Side-chain changes in a minibinder against an archaeal PC4 domain protein

The target was an archaeal transcriptional coactivator p15 (PC4) C-terminal domain-containing protein.

Target sequence: MEKDIGKIKKNDTSDIVVRIDDFGGKRGLTIREFVTSERYTGFTKAGVRILADDFLKFKEMINSISEEEIQEEPEEEKPKEEPQKEQKTLDNSKEEMPDY

Starting minibinder sequence: SKKLLRKKVRKSAKKMMEIIESYDEDELDEEVIKGMQAYNKAYEAMRTKDYKVIYKNYLKMKKTYKIYLKKKALRKLANQ

Co-folded model of the target and the binder:
């Protein structure tokens, strides 16, 4: 059975989807980028599937991370440079008529 | 039957996820992209039992797999 665990917002057009399913193969945990844009709505190659047989090992690895060790250390600094960003995703280039 | 369609959709979805996990950007044309977008649409339609939408997206995924296999075969020959 499928179970939607949740989403983590990545940017304005994409989320990281976390779910359990057997839709794309053997049952496992999906952690994968999903884009929603005018030109593309769907999963990308950015992600993994952790199969059920590997889940306990994966869970133990994640549980070994403390919140303290993953947090950025606070620092005082001047305002950073203007954001420099050019990111390309599958939300570009090929625009097709949707079937519906 | 609806049971048979659900089996076929799952087989196509497995193949589609293999493509989603491994594509190269120069392999993406409008037909491959349609199949990649159909993957999650079929997933959602399976959950709501919307068999018209299930069948539509199944056909898109099936077509994409055939096109993708042809592209892979042509690339392999070009590299010989």
């Amino acid at each position: 059975m499928e179970k939607d665990i949740g989403k983590i917002k990545k940017n304005d057009t994409s989320d990281i989807v976390v779910r359990i399913d057997d839709f794309g193969g053997k049952r496992g945990l999906t952690i994968r980028e999903f884009v929603t844009s005018e030109r593309y709505t769907g999963f990308t190659k950015a992600g993994v599937r952790i199969l059920a047989d590997d889940f306990l090992k994966f869970k133990e690895m994640i549980n070994s991370i403390s919140e303290e060790e993953i947090q950025e250390e606070p620092e005082e600094e001047k305002p950073k440079e203007e954001p420099q960003k050019e990111q390309k995703t599958l939300d570009n280039s090929k625009e097709e008529m949707p079937d519906y | 039957s609806k049971k048979l369609l659900r089996k076929k959709v799952r087989k196509s979805a497995k193949k589609m996820m293999e493509i989603i996990e491994s594509y190269d950007e120069d392999e993406l044309d409008e037909e491959v992209i349609k199949g990649m977008q159909a993957y999650n649409k079929a997933y959602e339609a399976m959950r709501t039992k919307d068999y018209k939408v299930i069948y539509k997206n199944y056909l898109k995924m099936k077509k994409t797999y055939k096109i993708y296999l042809k592209k892979k075969a042509l690339r392999k020959l070009a590299n010989q």

All structures and effects on binding were predicted by a computer model, and none was measured.

Round 1 introduced K34N in the binder's second helix, where the lysine had no lasting contact with the target. The mutation was expected to enhance affinity, and this variant became the reference, the design to be mutated and compared against from then on. The asparagine made no lasting contact either, so the contacts did not explain the gain.

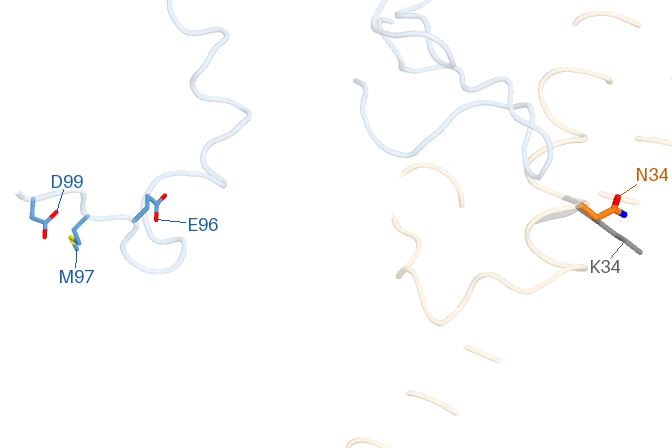
Binder mutation K34N with target E96, M97 and D99, showing the old side chain in gray, the new one in orange and the target's residues in blue. Each close-up shows one of several predicted models, with close polar atoms joined by dashes; a bond that most other predictions lack is treated as absent in the text.

Round 2 tested V9W in the first helix, where the valine rested against target F23. A large reduction in affinity was expected, and the model could no longer place the binder reliably. The indole of tryptophan was probably too bulky for the space beside the target's ring.

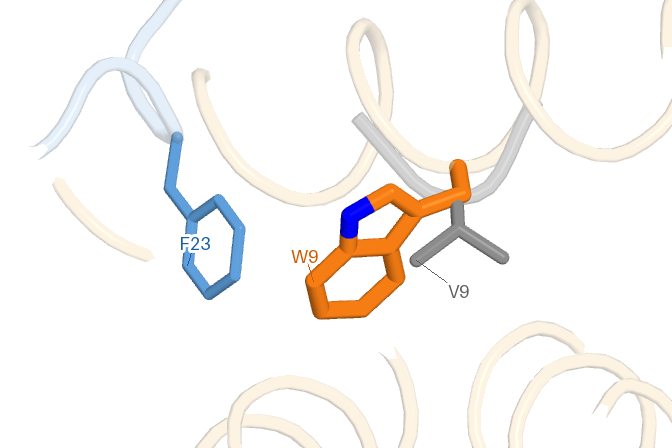
Binder mutation V9W beside target F23.

Round 3 replaced the same valine, with its contact to target F23, through V9Q. This too was expected to reduce affinity sharply, and it yielded no dependable bound structure. Glutamine is longer than valine and ends in a polar amide. Together, the two substitutions suggested that this site suited a compact, nonpolar side chain.

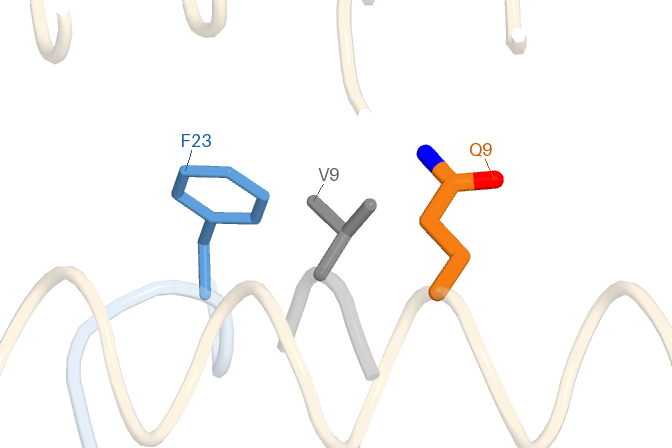
Binder mutation V9Q beside target F23, with the variant overlaid on the earlier design's pose.

In round 4, E21F changed a first-helix glutamate that formed a salt bridge with target R32. Expected affinity fell steeply. The binder's placement became uncertain, plausibly because phenylalanine took away the arginine's charge partner and put a large nonpolar ring at a charged site.

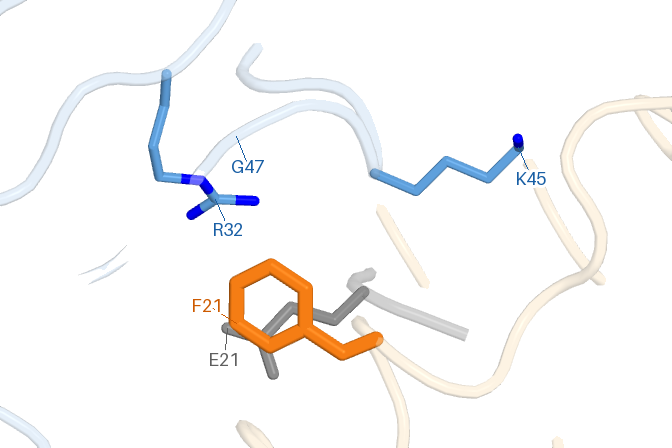
Binder mutation E21F with target R32, K45 and G47.

Round 5 reversed a charge in the third helix with K52E, at a lysine that did not engage the target. Affinity was expected to stay about the same, and the mutation was not kept. The glutamate also found no partner, consistent with a position away from the interface.

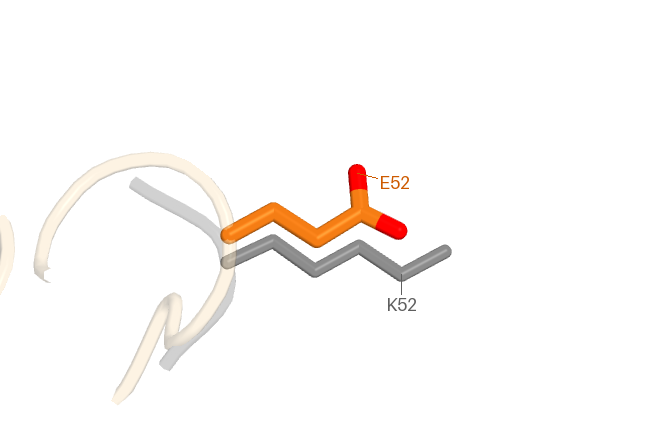
Binder mutation K52E, with no target residue near enough to be drawn.

Round 6 tried A13I in the first helix, where the alanine's methyl group lay against target F23. The mutation was expected to reduce affinity greatly. Isoleucine still touched F23, but the binder shifted: its V9 left target F23, R10 lost its salt bridge to target D22, and K14 left target G24. New contacts from binder E21, M36 and N40 to target K45, T44 and Y40, respectively, did not compensate. The larger, branched side chain probably kept the helix from sitting close to the target.

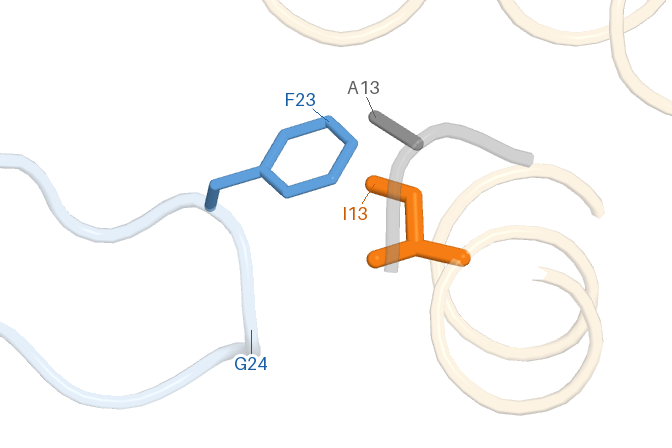
Binder mutation A13I beside target F23 and G24.

Round 7 made Y23D in the loop between the binder's first and second helices. The tyrosine lay along target K45 and hydrogen-bonded to it through its own backbone. A severe loss of affinity was predicted, and no trustworthy pose emerged. Although aspartate can pair with lysine, that possibility apparently could not replace the broad packing surface of tyrosine.

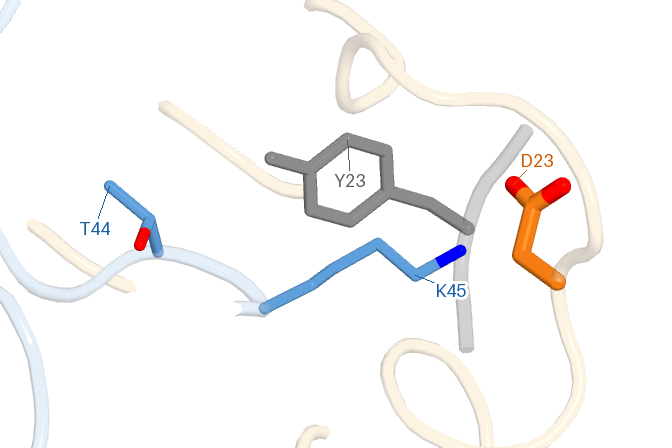
Binder mutation Y23D with target T44 and K45.

Round 8 returned to the glutamate paired with target R32, this time with E21A. Affinity was expected to be much reduced, and the bound arrangement was again uncertain. Since a small residue fared as poorly as bulky phenylalanine, loss of the salt bridge was a likelier common cause than crowding.

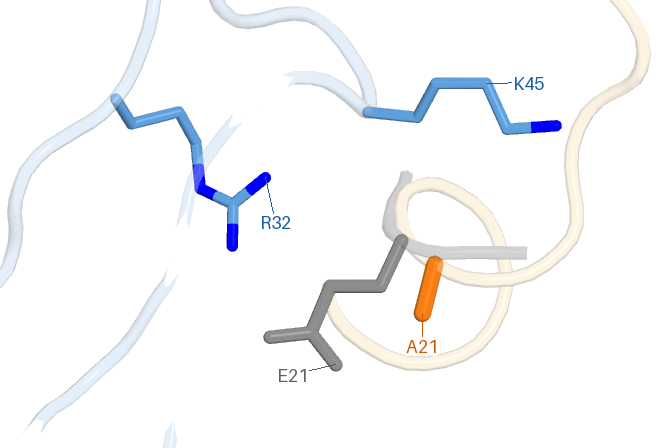
Binder mutation E21A with target R32 and K45, the variant superimposed on the earlier design's pose.

Round 9 applied I33L to a second-helix isoleucine that leaned on target Y40. The change was expected to enhance affinity, making K34N/I33L the reference. Leucine kept the same partner. The two side chains are equal in size, but leucine branches farther from the backbone and generally favors helices more, so it may have fitted the ring better or steadied the helix.

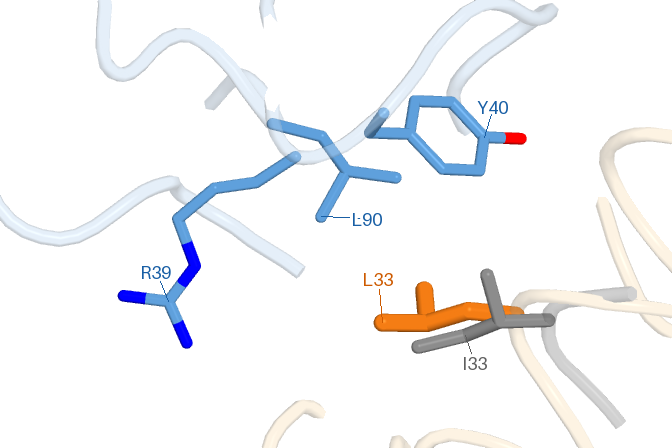
Binder mutation I33L with target R39, Y40 and L90.

Round 10 removed the loop tyrosine's hydroxyl through Y23F. In the current reference, this side chain pressed against target K45 and hydrogen-bonded to the lysine's backbone, while the tyrosine's own backbone also bonded to K45. The expected reduction in affinity was large. Phenylalanine retained only the bond from its own backbone, suggesting that the hydroxyl both supplied a hydrogen bond and held the ring in place. Taken with Y23D, this pointed to a need for the whole tyrosine.

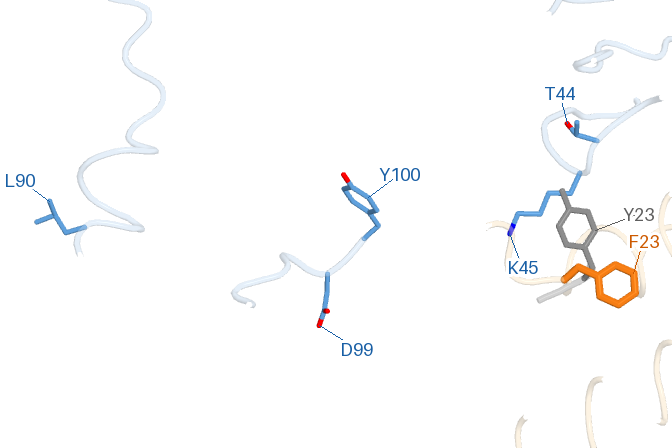
Binder mutation Y23F with target T44, K45, L90, D99 and Y100.

In round 11, L33V shortened the leucine that met target Y40. This was expected to reduce affinity, so leucine stayed. Valine still reached Y40, but it is smaller and, like isoleucine, branches next to the backbone. A poorer fit or a weaker helix preference could explain why both trailed leucine.

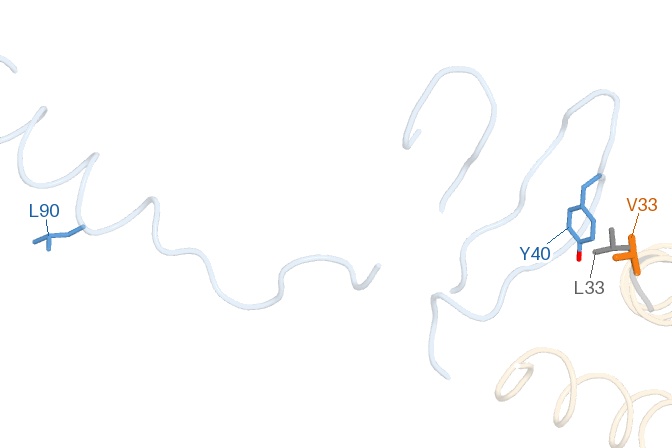
Binder mutation L33V with target Y40 and L90.

Round 12 placed E25K in the binder's loop, where the glutamate only grazed target K45. Lower affinity was expected. The lysine held no stable contact, although binder L33 gained one with target Y100. Putting a positive charge near K45 may have turned a weak attraction into repulsion.

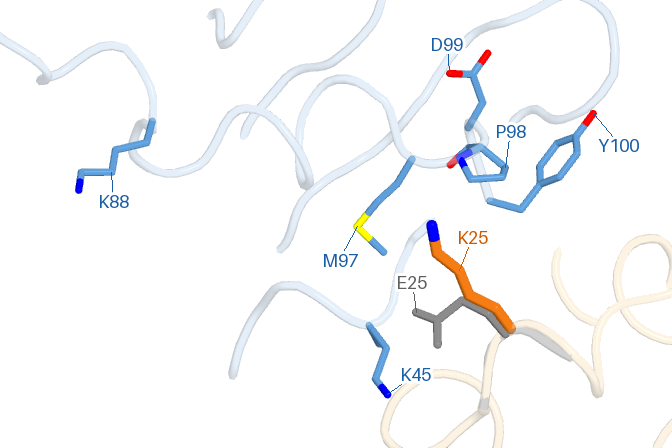
Binder mutation E25K with target K45, K88 and M97 through Y100.

Round 13 examined R10V, at a first-helix arginine that formed salt bridges with target E2 and D22. The mutation was expected to reduce affinity. Valine merely brushed target D22 and F23, and binder Y43 lost its contact with target D21. A short, neutral side chain presumably lacked the reach and charge for this acidic patch.

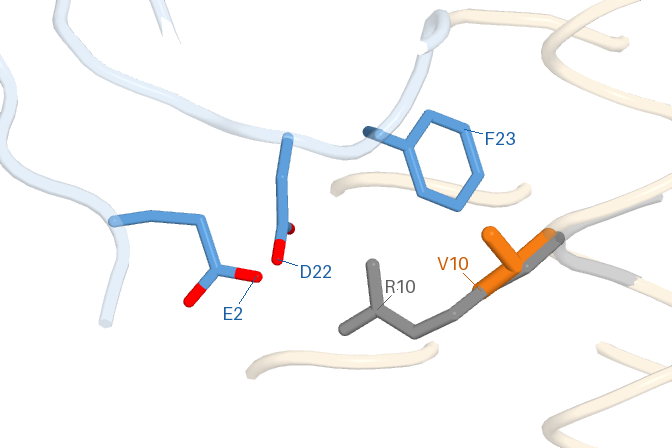
Binder mutation R10V with target E2, D22 and F23.

Round 14 repeated A13I at the alanine facing target F23, now on the K34N/I33L reference. Once more, a steep reduction in affinity was expected. Isoleucine stayed on F23 as the binder moved, separating its V9 from that ring and breaking the salt bridges from its R10 to target E2 and D22. Binder M36 picked up target T44, and binder N40 picked up target Y40 and G42. A similar shift in both backgrounds strengthened the inference that position 13 had little spare room.

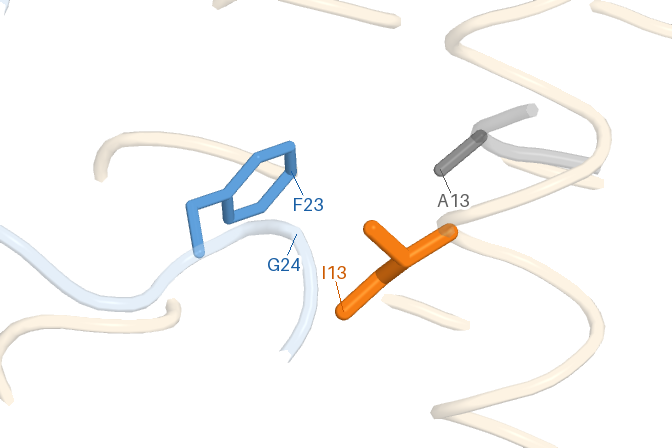
Binder mutation A13I beside target F23 and G24, with the old binder overlaid on the new pose.

Round 15 made L28I at a loop leucine with no persistent target contact. Affinity was expected to decline. Isoleucine reached target Y100, but binder Y23 lost its hydrogen bond to the backbone of target K45. The altered branching may have reshaped the loop, costing a bond that Y23F had also removed.

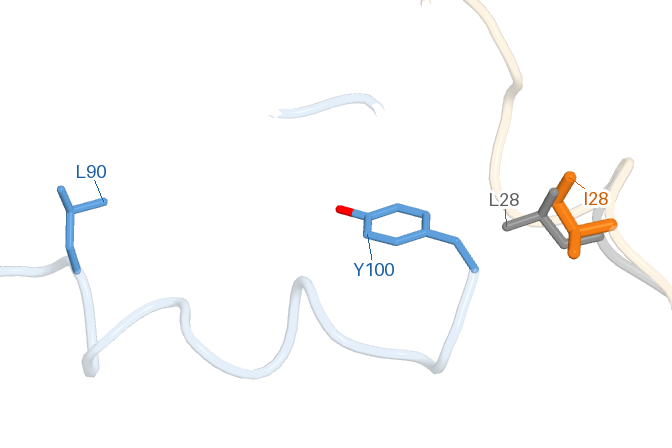
Binder mutation L28I with target L90 and Y100.

Round 16 tested R47Y in the second helix, where the arginine formed a salt bridge with target D4. It was expected to reduce affinity markedly. Tyrosine found no stable partner, and binder N40 lost its packing against target F43. The charge pair had probably helped to seat this helix on the target's strands.

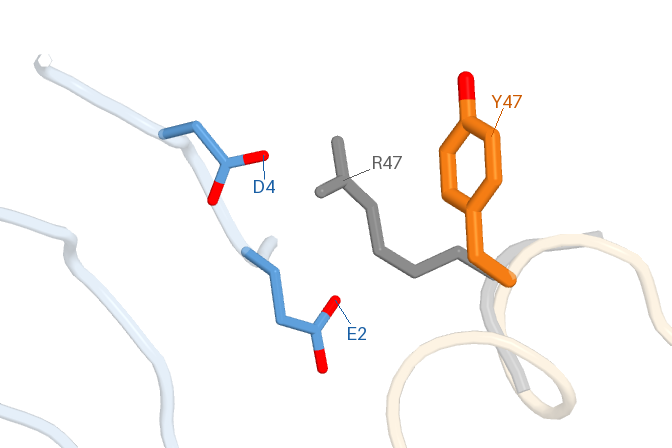
Binder mutation R47Y with target E2 and D4.

The best design overall was K34N/I33L, which had a confidently modelled interface and was expected to bind more tightly than the starting minibinder.

Final sequence: SKKLLRKKVRKSAKKMMEIIESYDEDELDEEVLNGMQAYNKAYEAMRTKDYKVIYKNYLKMKKTYKIYLKKKALRKLANQ

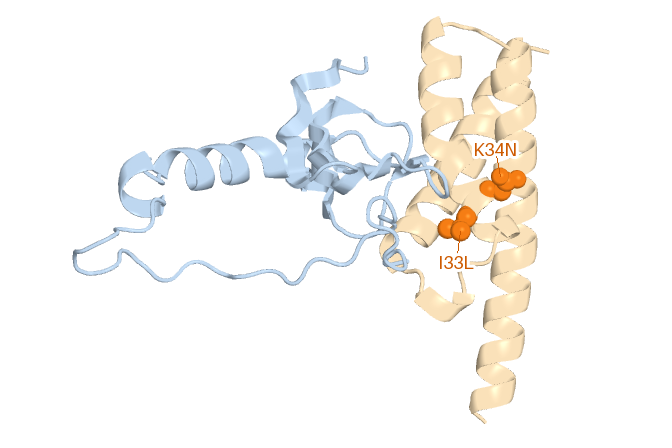
The whole final complex, with the target in pale blue, the binder in pale orange and the side chains changed by K34N/I33L as orange spheres.

The predictions favored a binder that fitted closely around the target's aromatic rings, with compact, nonpolar V9 and A13 against target F23 and leucine at position 33 against target Y40. They also favored complementary charges: binder R10 for target E2 and D22, binder E21 for target R32, and binder R47 for target D4. At target K45, they preferred tyrosine in binder position 23, with both ring and hydroxyl. Asparagine was preferred to lysine at binder position 34, for no evident structural reason.

The rest of the modelled interface was never mutated, so its preferences remained untested. Binder K14, M17, Y39, A42 and Y43 surrounded target F23 and G24, while binder I20, M36, Q37 and N40 covered the target's stretch from Y40 to T44. Binder N40 and Y43 also hydrogen-bonded to target R19 and D4, respectively.

The predictions argued against bulky or polar residues at binder position 9, extra bulk at 13, loss of the salt bridges, a positive charge at 25, and branching next to the backbone at 28 or 33. They gave no reason to pursue target Y100, since both variants that gained a contact there had lower expected affinity.